Reading an antibody interface on the FDX-ACB domain

The starting design is an antibody Fv set against the FDX-ACB domain of the phenylalanine--tRNA ligase beta subunit from Anaplasma marginale. All structures and outcomes here are computed, with each design judged at its predicted interface, and none is measured.

Target: HKYQPVKRDFAFVLDQGVQSQALVDVVGCIPGVAEVSVFDFYCGDNIPEGKVSIAVAVVMISKVGTMTESEIKDVSERIIALVAQKLGGELR

Starting design: VH: QVQLQHSGGGLEQPGGSLRISCAASGFTFSSYAMSWVRQAPGKGLQWVSTIGVYNGKTHYADSVRGRFTVSRDTSKNMVYLQMNSLRVEDTALYYCVKDRAVPEFWGQGTLVTVSS VL: DIQMTQSPATLSVSPGETVTLSCRASQSVLLFWAWYRHKAGQAPMILVSGILKPISGAPARFSGSGYGTEFTLTITSLQSEDFAVYYCLQHTPSSWTFGQGTKVEVK

Co-folded model of the target and the binder:
Amino acid sequence: HKYQPVKRDFAFVLDQGVQSQALVDVVGCIPGVAEVSVFDFYCGDNIPEGKVSIAVAVVMISKVGTMTESEIKDVSERIIALVAQKLGGELR
Amino acid sequence: QVQLQHSGGGLEQPGGSLRISCAASGFTFSSYAMSWVRQAPGKGLQWVSTIGVYNGKTHYADSVRGRFTVSRDTSKNMVYLQMNSLRVEDTALYYCVKDRAVPEFWGQGTLVTVSS
Amino acid sequence: DIQMTQSPATLSVSPGETVTLSCRASQSVLLFWAWYRHKAGQAPMILVSGILKPISGAPARFSGSGYGTEFTLTITSLQSEDFAVYYCLQHTPSSWTFGQGTKVEVK
């Protein structure tokens, strides 16, 4: 990579039955996302019945320079919005 | 129990306008994207438009872009399709569809007929 | 625009048989696929999907598989209500495309 990648973690609460690969695929569709990997799955205390928590590590990259705080925020907001829209996921 | 109740269908002339509606109940309406899918007589299913949860972002099939407008009223649990500049090929049974992870529940549809 | 091509177009079978329907996308749709049964006079019914498994309320005799560009629907032990038209769907975030349909009819 020409520029240093930015790494951020996200955890989402999703309906039981939503495949973790679906979360990876949705997040991976967003421009600026280079890699997505699942690192945690949880369905215990503090998770509503019928829901699961899935956490992903996201690597972000810009083609035009080191990512600014504004660019990181924009990509992060797009991730949150698309996961909510497509999968009904709520950021934990 | 999830229900999607249609209204507003009917007969129009080419070039005319019509608004069709879908009333939702039995689920948290604001948490779901809503879509319109149509089926012309003797034809298969064709996606028309989607209105999303966040920002109410809209998407349209190329065949209706610029002529149809999808909207929602969360206070009334209603989704609408405003159809302008109607064409004969817009004649179809129009379904509204509840969508989140998958397009999972469909109403029974309302018929729109466009003819002179 | 993503094209979805179903095969076969028509399938003539007897009750109790097991059948497999196929769908091919012109480009990868990842897990964003689903299969529907559509009986005349009724709303389409979702059967299986890539994203959500299982589909609540769908009969267990329906199973689906696939990722990317090729997807299948298998119906084990066909019942009388299964003689209908079946559609595959790609529902990637920006647009949807249905296949042209597969008619399953009694032999």

Numbering runs sequentially along each chain, without a standard antibody scheme. Light L30, L31, F32 and Y67 cover a helical patch spanning target Q21 to V26. Light I51, L52 and K53 follow the target's G17–Q19 loop, making backbone hydrogen bonds. On another helix, light H91 hydrogen-bonds to target K86, light P93 rests against L82 and K86, and heavy Y54 meets A81. Heavy R100 forms a salt bridge with target D15. Each trial mutates the parent, meaning the best design so far.

1. Problem: What does heavy D99N do in CDR-H3? Solution: It is predicted to destabilize the complex greatly. Neither side chain holds a steady target contact, though light P93 loses target L82. The contacts leave the size of the penalty unexplained; perhaps the aspartate's charge supports the loop or complements nearby target K86.

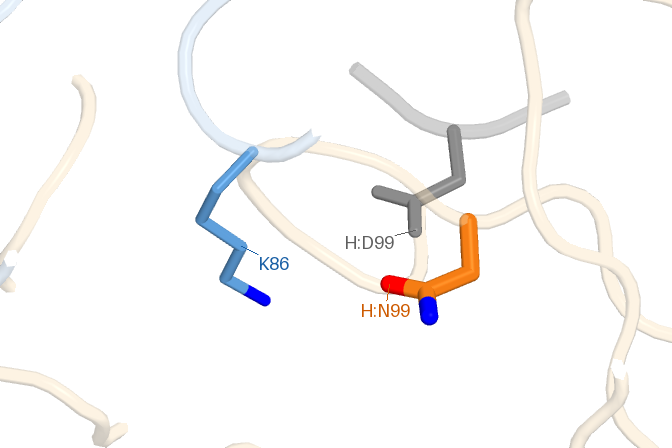
Heavy D99N near target K86, with the old side chain gray, the new one orange and target residues blue. These views use one predicted model apiece and draw its polar contacts as dashes; the text counts only contacts that most of the models share.

2. Problem: How does light L31H fare in CDR-L1? Solution: It scores far below the parent. Leucine lies against target Q21 and A22, whereas the histidine variant cannot be placed reliably. A rigid, polar ring may fit poorly against this helix.

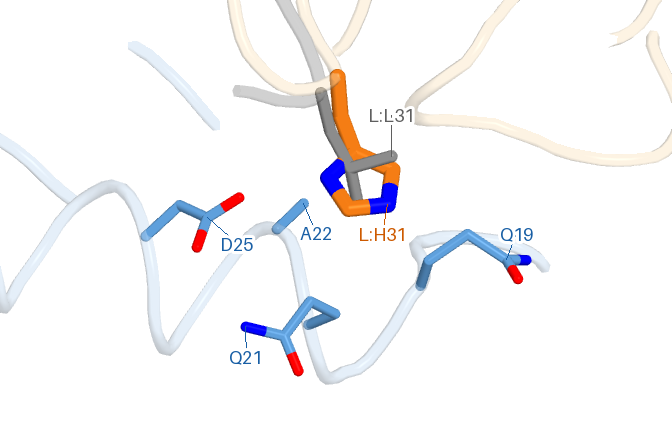
Light L31H with target Q19, Q21, A22 and D25.

3. Problem: What follows from light L31N together with light G50N? Solution: The pair is expected to hurt. Light N31 trades packing on target Q21 and A22 for a hydrogen bond to D25, while position 50 only grazes Q19 before and after. Light I51 also loses target L87, and light Y67 its packing on D25. The new bond apparently cannot repay the lost packing.

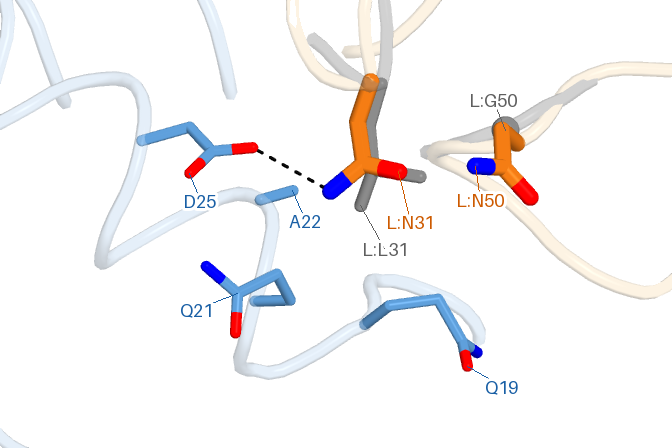
Light L31N and G50N with target Q19, Q21, A22 and D25.

4. Problem: What happens with heavy R100G and light L31T? Solution: This design scores above the parent and replaces it. Light T31 keeps target Q21 and A22, adding packing and a backbone hydrogen bond at D25, and light Y67 gains Q21. Heavy G100 gives up the D15 salt bridge and G88 contact but escapes the like charge of target K51. Compact threonine may let the loop sit closer, although neither mutation is isolated.

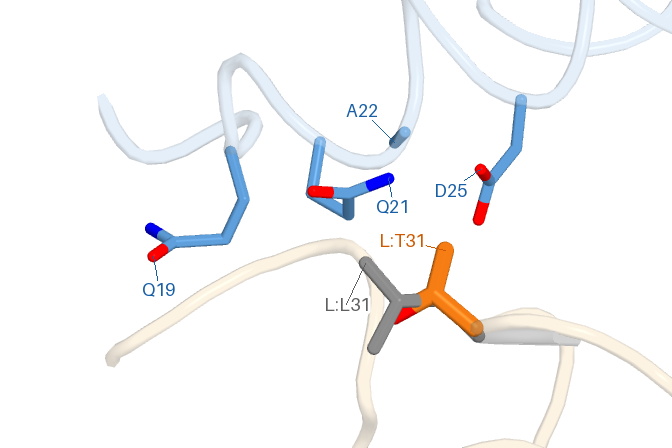
Light L31T with target Q19, Q21, A22 and D25.

5. Problem: How do light F32M and light P93Q affect the interface? Solution: Together they are predicted to destabilize the complex. Methionine keeps target V26 and K86 but loses D25. Glutamine merely brushes C29 and K86, where proline packed against L82 and K86. Smaller gains elsewhere, including heavy A101 on target L87, seem not to make up for the two rings.

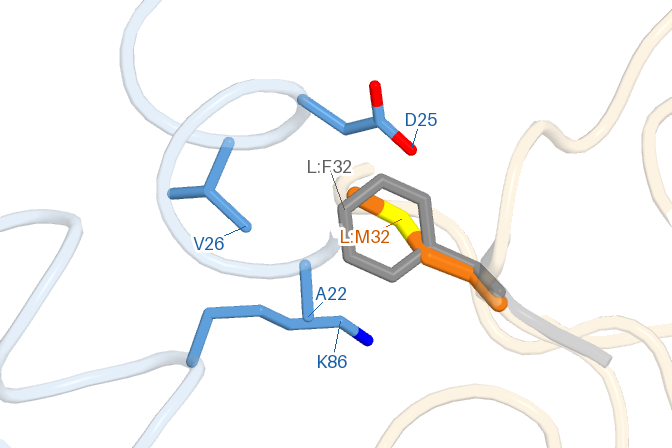
Light F32M with target A22, D25, V26 and K86.

6. Problem: What about light T31N with light P93W? Solution: The combination falls far below the parent. Asparagine only skims the target residues that threonine held, Q21, A22 and D25. Tryptophan reaches target C29 and makes a backbone hydrogen bond to K86, but light F32 leaves D25 and K86 for L87. The rearrangement suggests that the light chain is unseated, by either mutation or both.

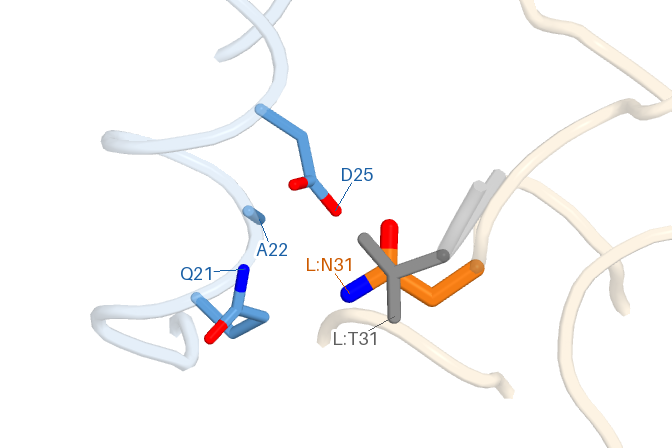
Light T31N with target Q21, A22 and D25.

7. Problem: What is the effect of light F32A alone? Solution: It is expected to hurt badly. Phenylalanine spans target D25, V26 and K86, joining both helices, while alanine makes no lasting contact. Light T31 also loses D25, and light P93 loses L82, so the ring probably steadies its neighbors too.

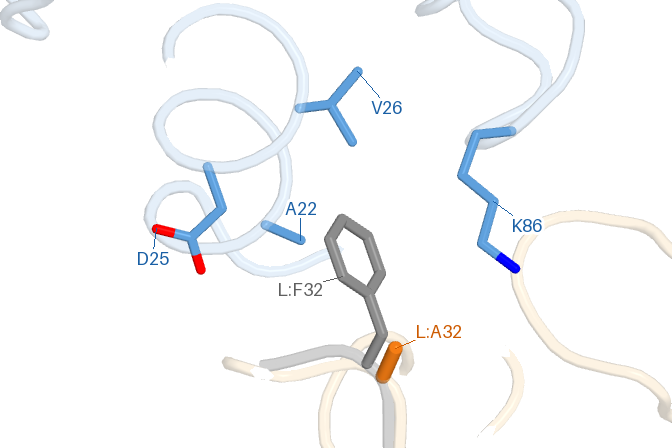
Light F32A with target A22, D25, V26 and K86.

8. Problem: Where do heavy K57H and light H91W leave the design? Solution: They put it far below the parent. Heavy K57 hardly meets target Q85, but light H91 packs against K86 and hydrogen-bonds to it. The variant has no dependable pose. Crowding by tryptophan is plausible, though the heavy mutation may contribute.

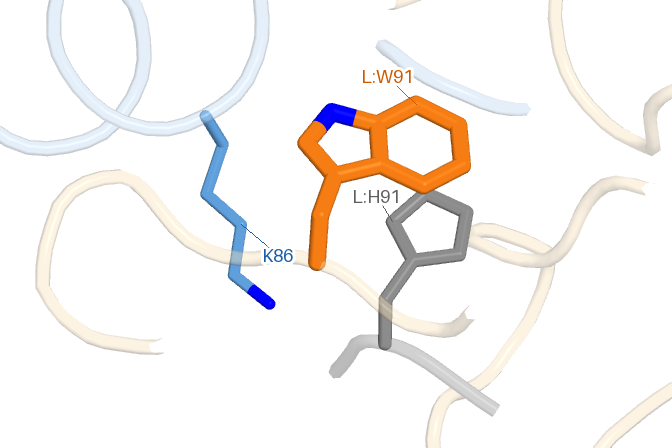
Light H91W with target K86.

9. Problem: What does light L30G do in CDR-L1? Solution: The prediction is a less stable complex. Leucine packs against target D25; glycine scarcely reaches it, and light T31 loses its packing there too. Heavy D99 gains a salt bridge to target K86 and heavy A101 gains contacts, but these apparently do not offset the thinner cover and a possibly looser loop.

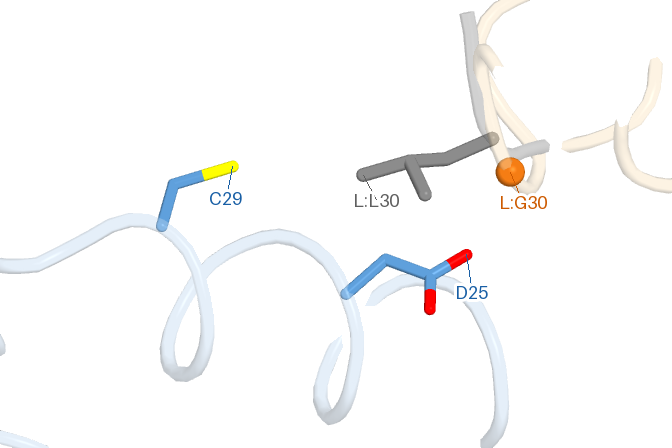
Light L30G with target D25 and C29.

10. Problem: How do light I51L and light L52V fare in CDR-L2? Solution: They score about level with the parent, which stays. Light L51 preserves the backbone bond to target Q19 and packing on A22 and L87, and light V52 still covers G17 and V18. Backbone bonds need no particular side chain, which may explain the tolerance for similar hydrophobic shapes.

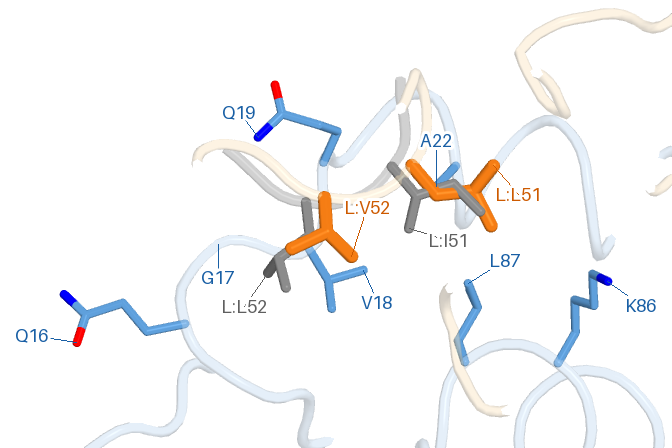
Light I51L and L52V with target Q16 through Q19, A22, K86 and L87.

11. Problem: What comes of light F32L? Solution: This mutation is expected to hurt. Leucine just grazes target V26, where phenylalanine engages D25, V26 and K86. Heavy D99 and A101 gain contacts with target K86 and L87 respectively, without rescuing it. Hydrophobicity alone seems insufficient; the ring's reach and flat face probably matter.

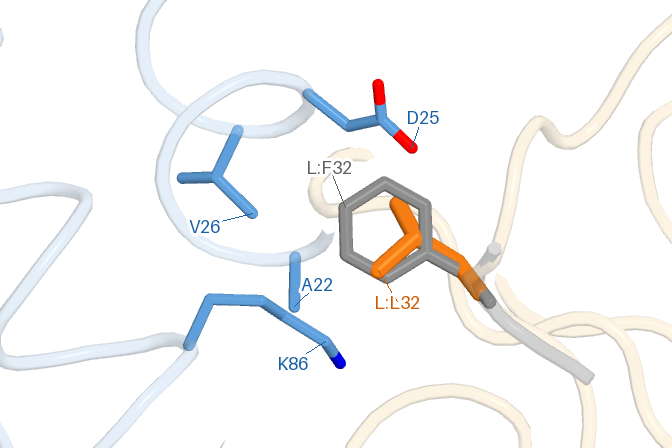
Light F32L with target A22, D25, V26 and K86.

12. Problem: What results from heavy H59Q with light H91Y? Solution: A large destabilization is predicted. Heavy position 59 loses only a faint touch on target Q85, but light Y91 loses all of histidine's hold on K86. Light F32 shifts from K86 to C29, and light P93 releases L82. As in trial 8, a larger ring at 91 is the likelier cause, though it is not tested alone.

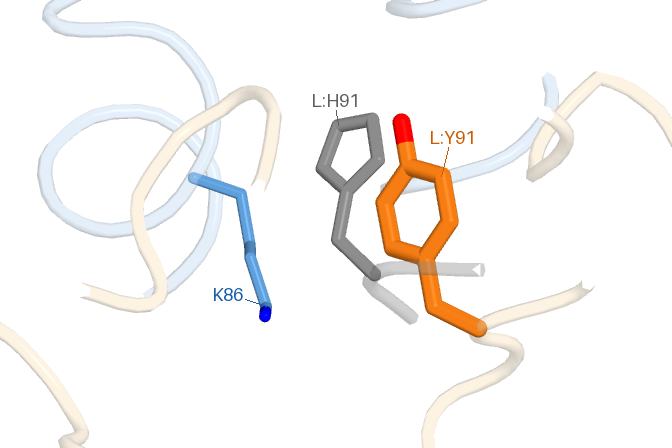
Light H91Y with target K86.

13. Problem: What does heavy A33S do in CDR-H1? Solution: It is predicted to stabilize the complex and becomes the parent. Alanine barely reaches target Q85, whereas serine hydrogen-bonds to it. The hydroxyl likely gives the glutamine's amide a partner while adding little bulk.

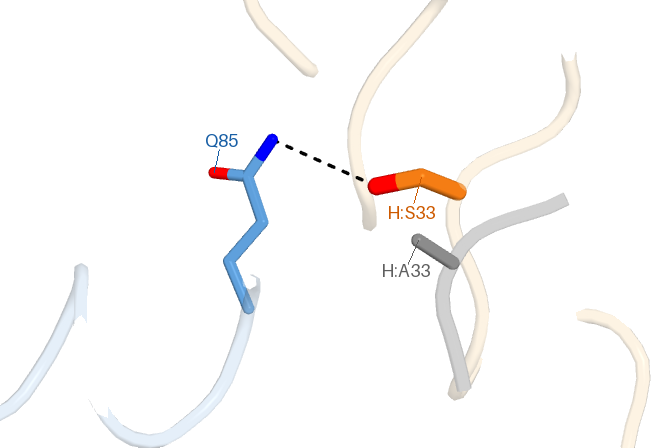
Heavy A33S with target Q85.

14. Problem: How does the design respond to light L30A and light F32I? Solution: It drops far below the parent. Light L30 and F32 both lie against target D25, with F32 also reaching V26 and K86, and the variant's placement is uncertain. Shrinking both probably removes too much support, consistent with the single mutations at these positions.

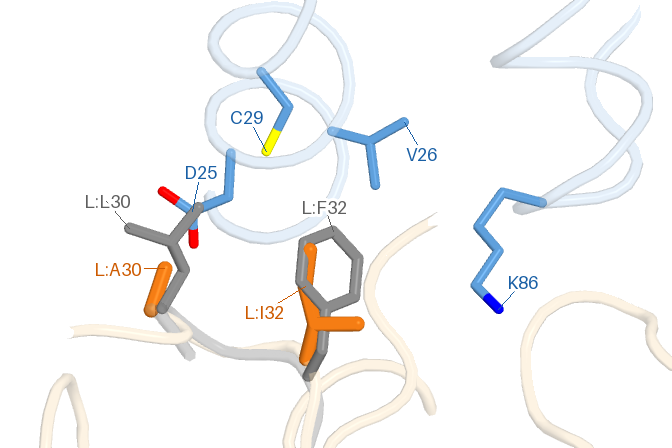
Light F32I and L30A with target D25, V26, C29 and K86.

15. Problem: What follows from heavy G52F and heavy G100R? Solution: The pair is expected to help, and both carry forward. Heavy F52 packs against target Q85, which glycine hardly reached. Restored heavy R100 recovers the D15 salt bridge and G88 packing, although it again sits near target K51. Either could drive the gain, so trial 4 should not be read as evidence that glycine is preferable at 100.

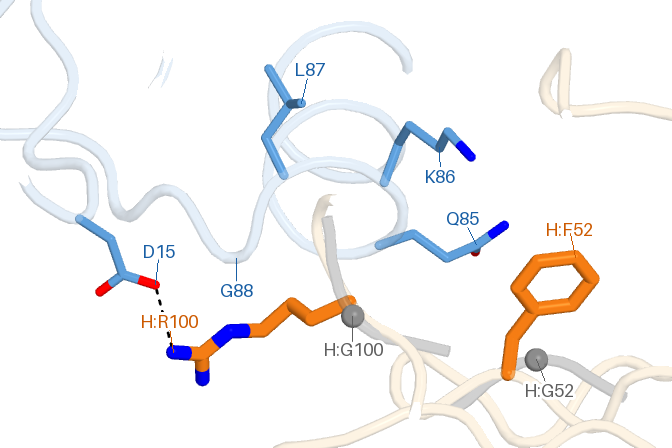
Heavy G100R and G52F with target D15, Q85, K86, L87 and G88.

16. Problem: What happens with light T31I and light L52E? Solution: The result scores below the parent. Isoleucine retains threonine's contacts, including the backbone bond to target D25. Glutamate keeps G17 but loses V18 and brings a negative charge close to target D15. That repulsion and lost packing are the likelier causes, though the pairing leaves this unproven.

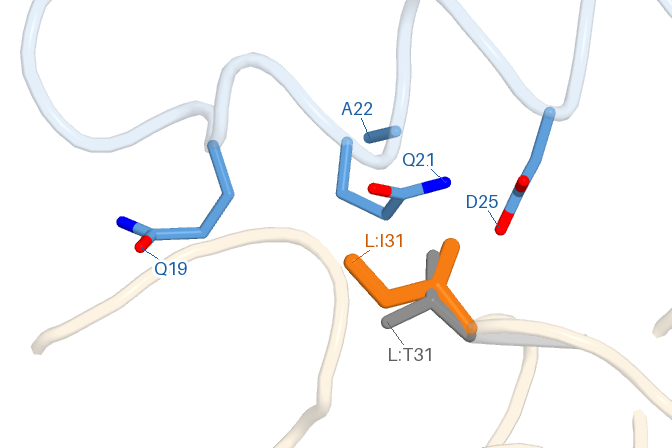
Light T31I with target Q19, Q21, A22 and D25.

17. Problem: What does light L52M do? Solution: The predicted stability is essentially unchanged, and the parent stays. Methionine covers target G17 and V18 as leucine does, and light P93 picks up K86. This spot appears to accept several uncharged, hydrophobic shapes.

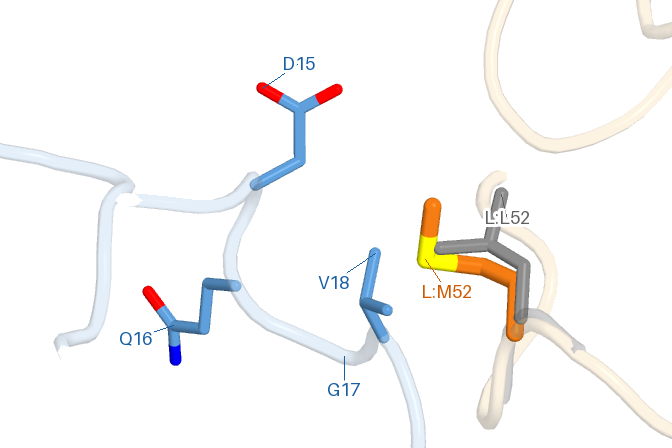
Light L52M with target D15, Q16, G17 and V18.

The best design is that of trial 15, which scores far above the start and has a confidently predicted interface. It carries heavy A33S, heavy G52F and light L31T, with heavy R100 restored.

Final design: VH: QVQLQHSGGGLEQPGGSLRISCAASGFTFSSYSMSWVRQAPGKGLQWVSTIFVYNGKTHYADSVRGRFTVSRDTSKNMVYLQMNSLRVEDTALYYCVKDRAVPEFWGQGTLVTVSS VL: DIQMTQSPATLSVSPGETVTLSCRASQSVLTFWAWYRHKAGQAPMILVSGILKPISGAPARFSGSGYGTEFTLTITSLQSEDFAVYYCLQHTPSSWTFGQGTKVEVK

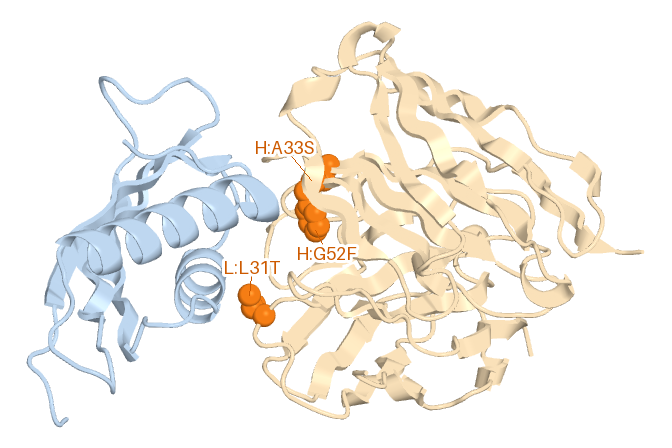
The final complex, with the target pale blue, the binder pale orange and side chains that differ from the start as orange spheres.

What does this target want from a binder? The predictions favor close packing over its Q21–V26 patch, with leucine at light 30, compact threonine at light 31 and phenylalanine at light 32 reaching across to target K86. They favor keeping light H91 for hydrogen bonds to K86, light P93 against L82, and light Y67 against Q21 and D25. Along the target's G17–Q19 loop, they favor preserved backbone bonds and hydrophobic side chains at light 51 and 52.

On the heavy chain, the favored design surrounds target Q85 with a small hydroxyl at 33 and aromatic rings at 52 and 54, and pairs R100 with target D15. Heavy D99 is worth keeping even without a steady contact. The predictions argue against shrinking light 30 or 32, placing histidine at light 31, or neutralizing heavy 99. On the weaker evidence of paired mutations, they also disfavor asparagine at light 31, larger rings at light 91 and a negative charge at light 52.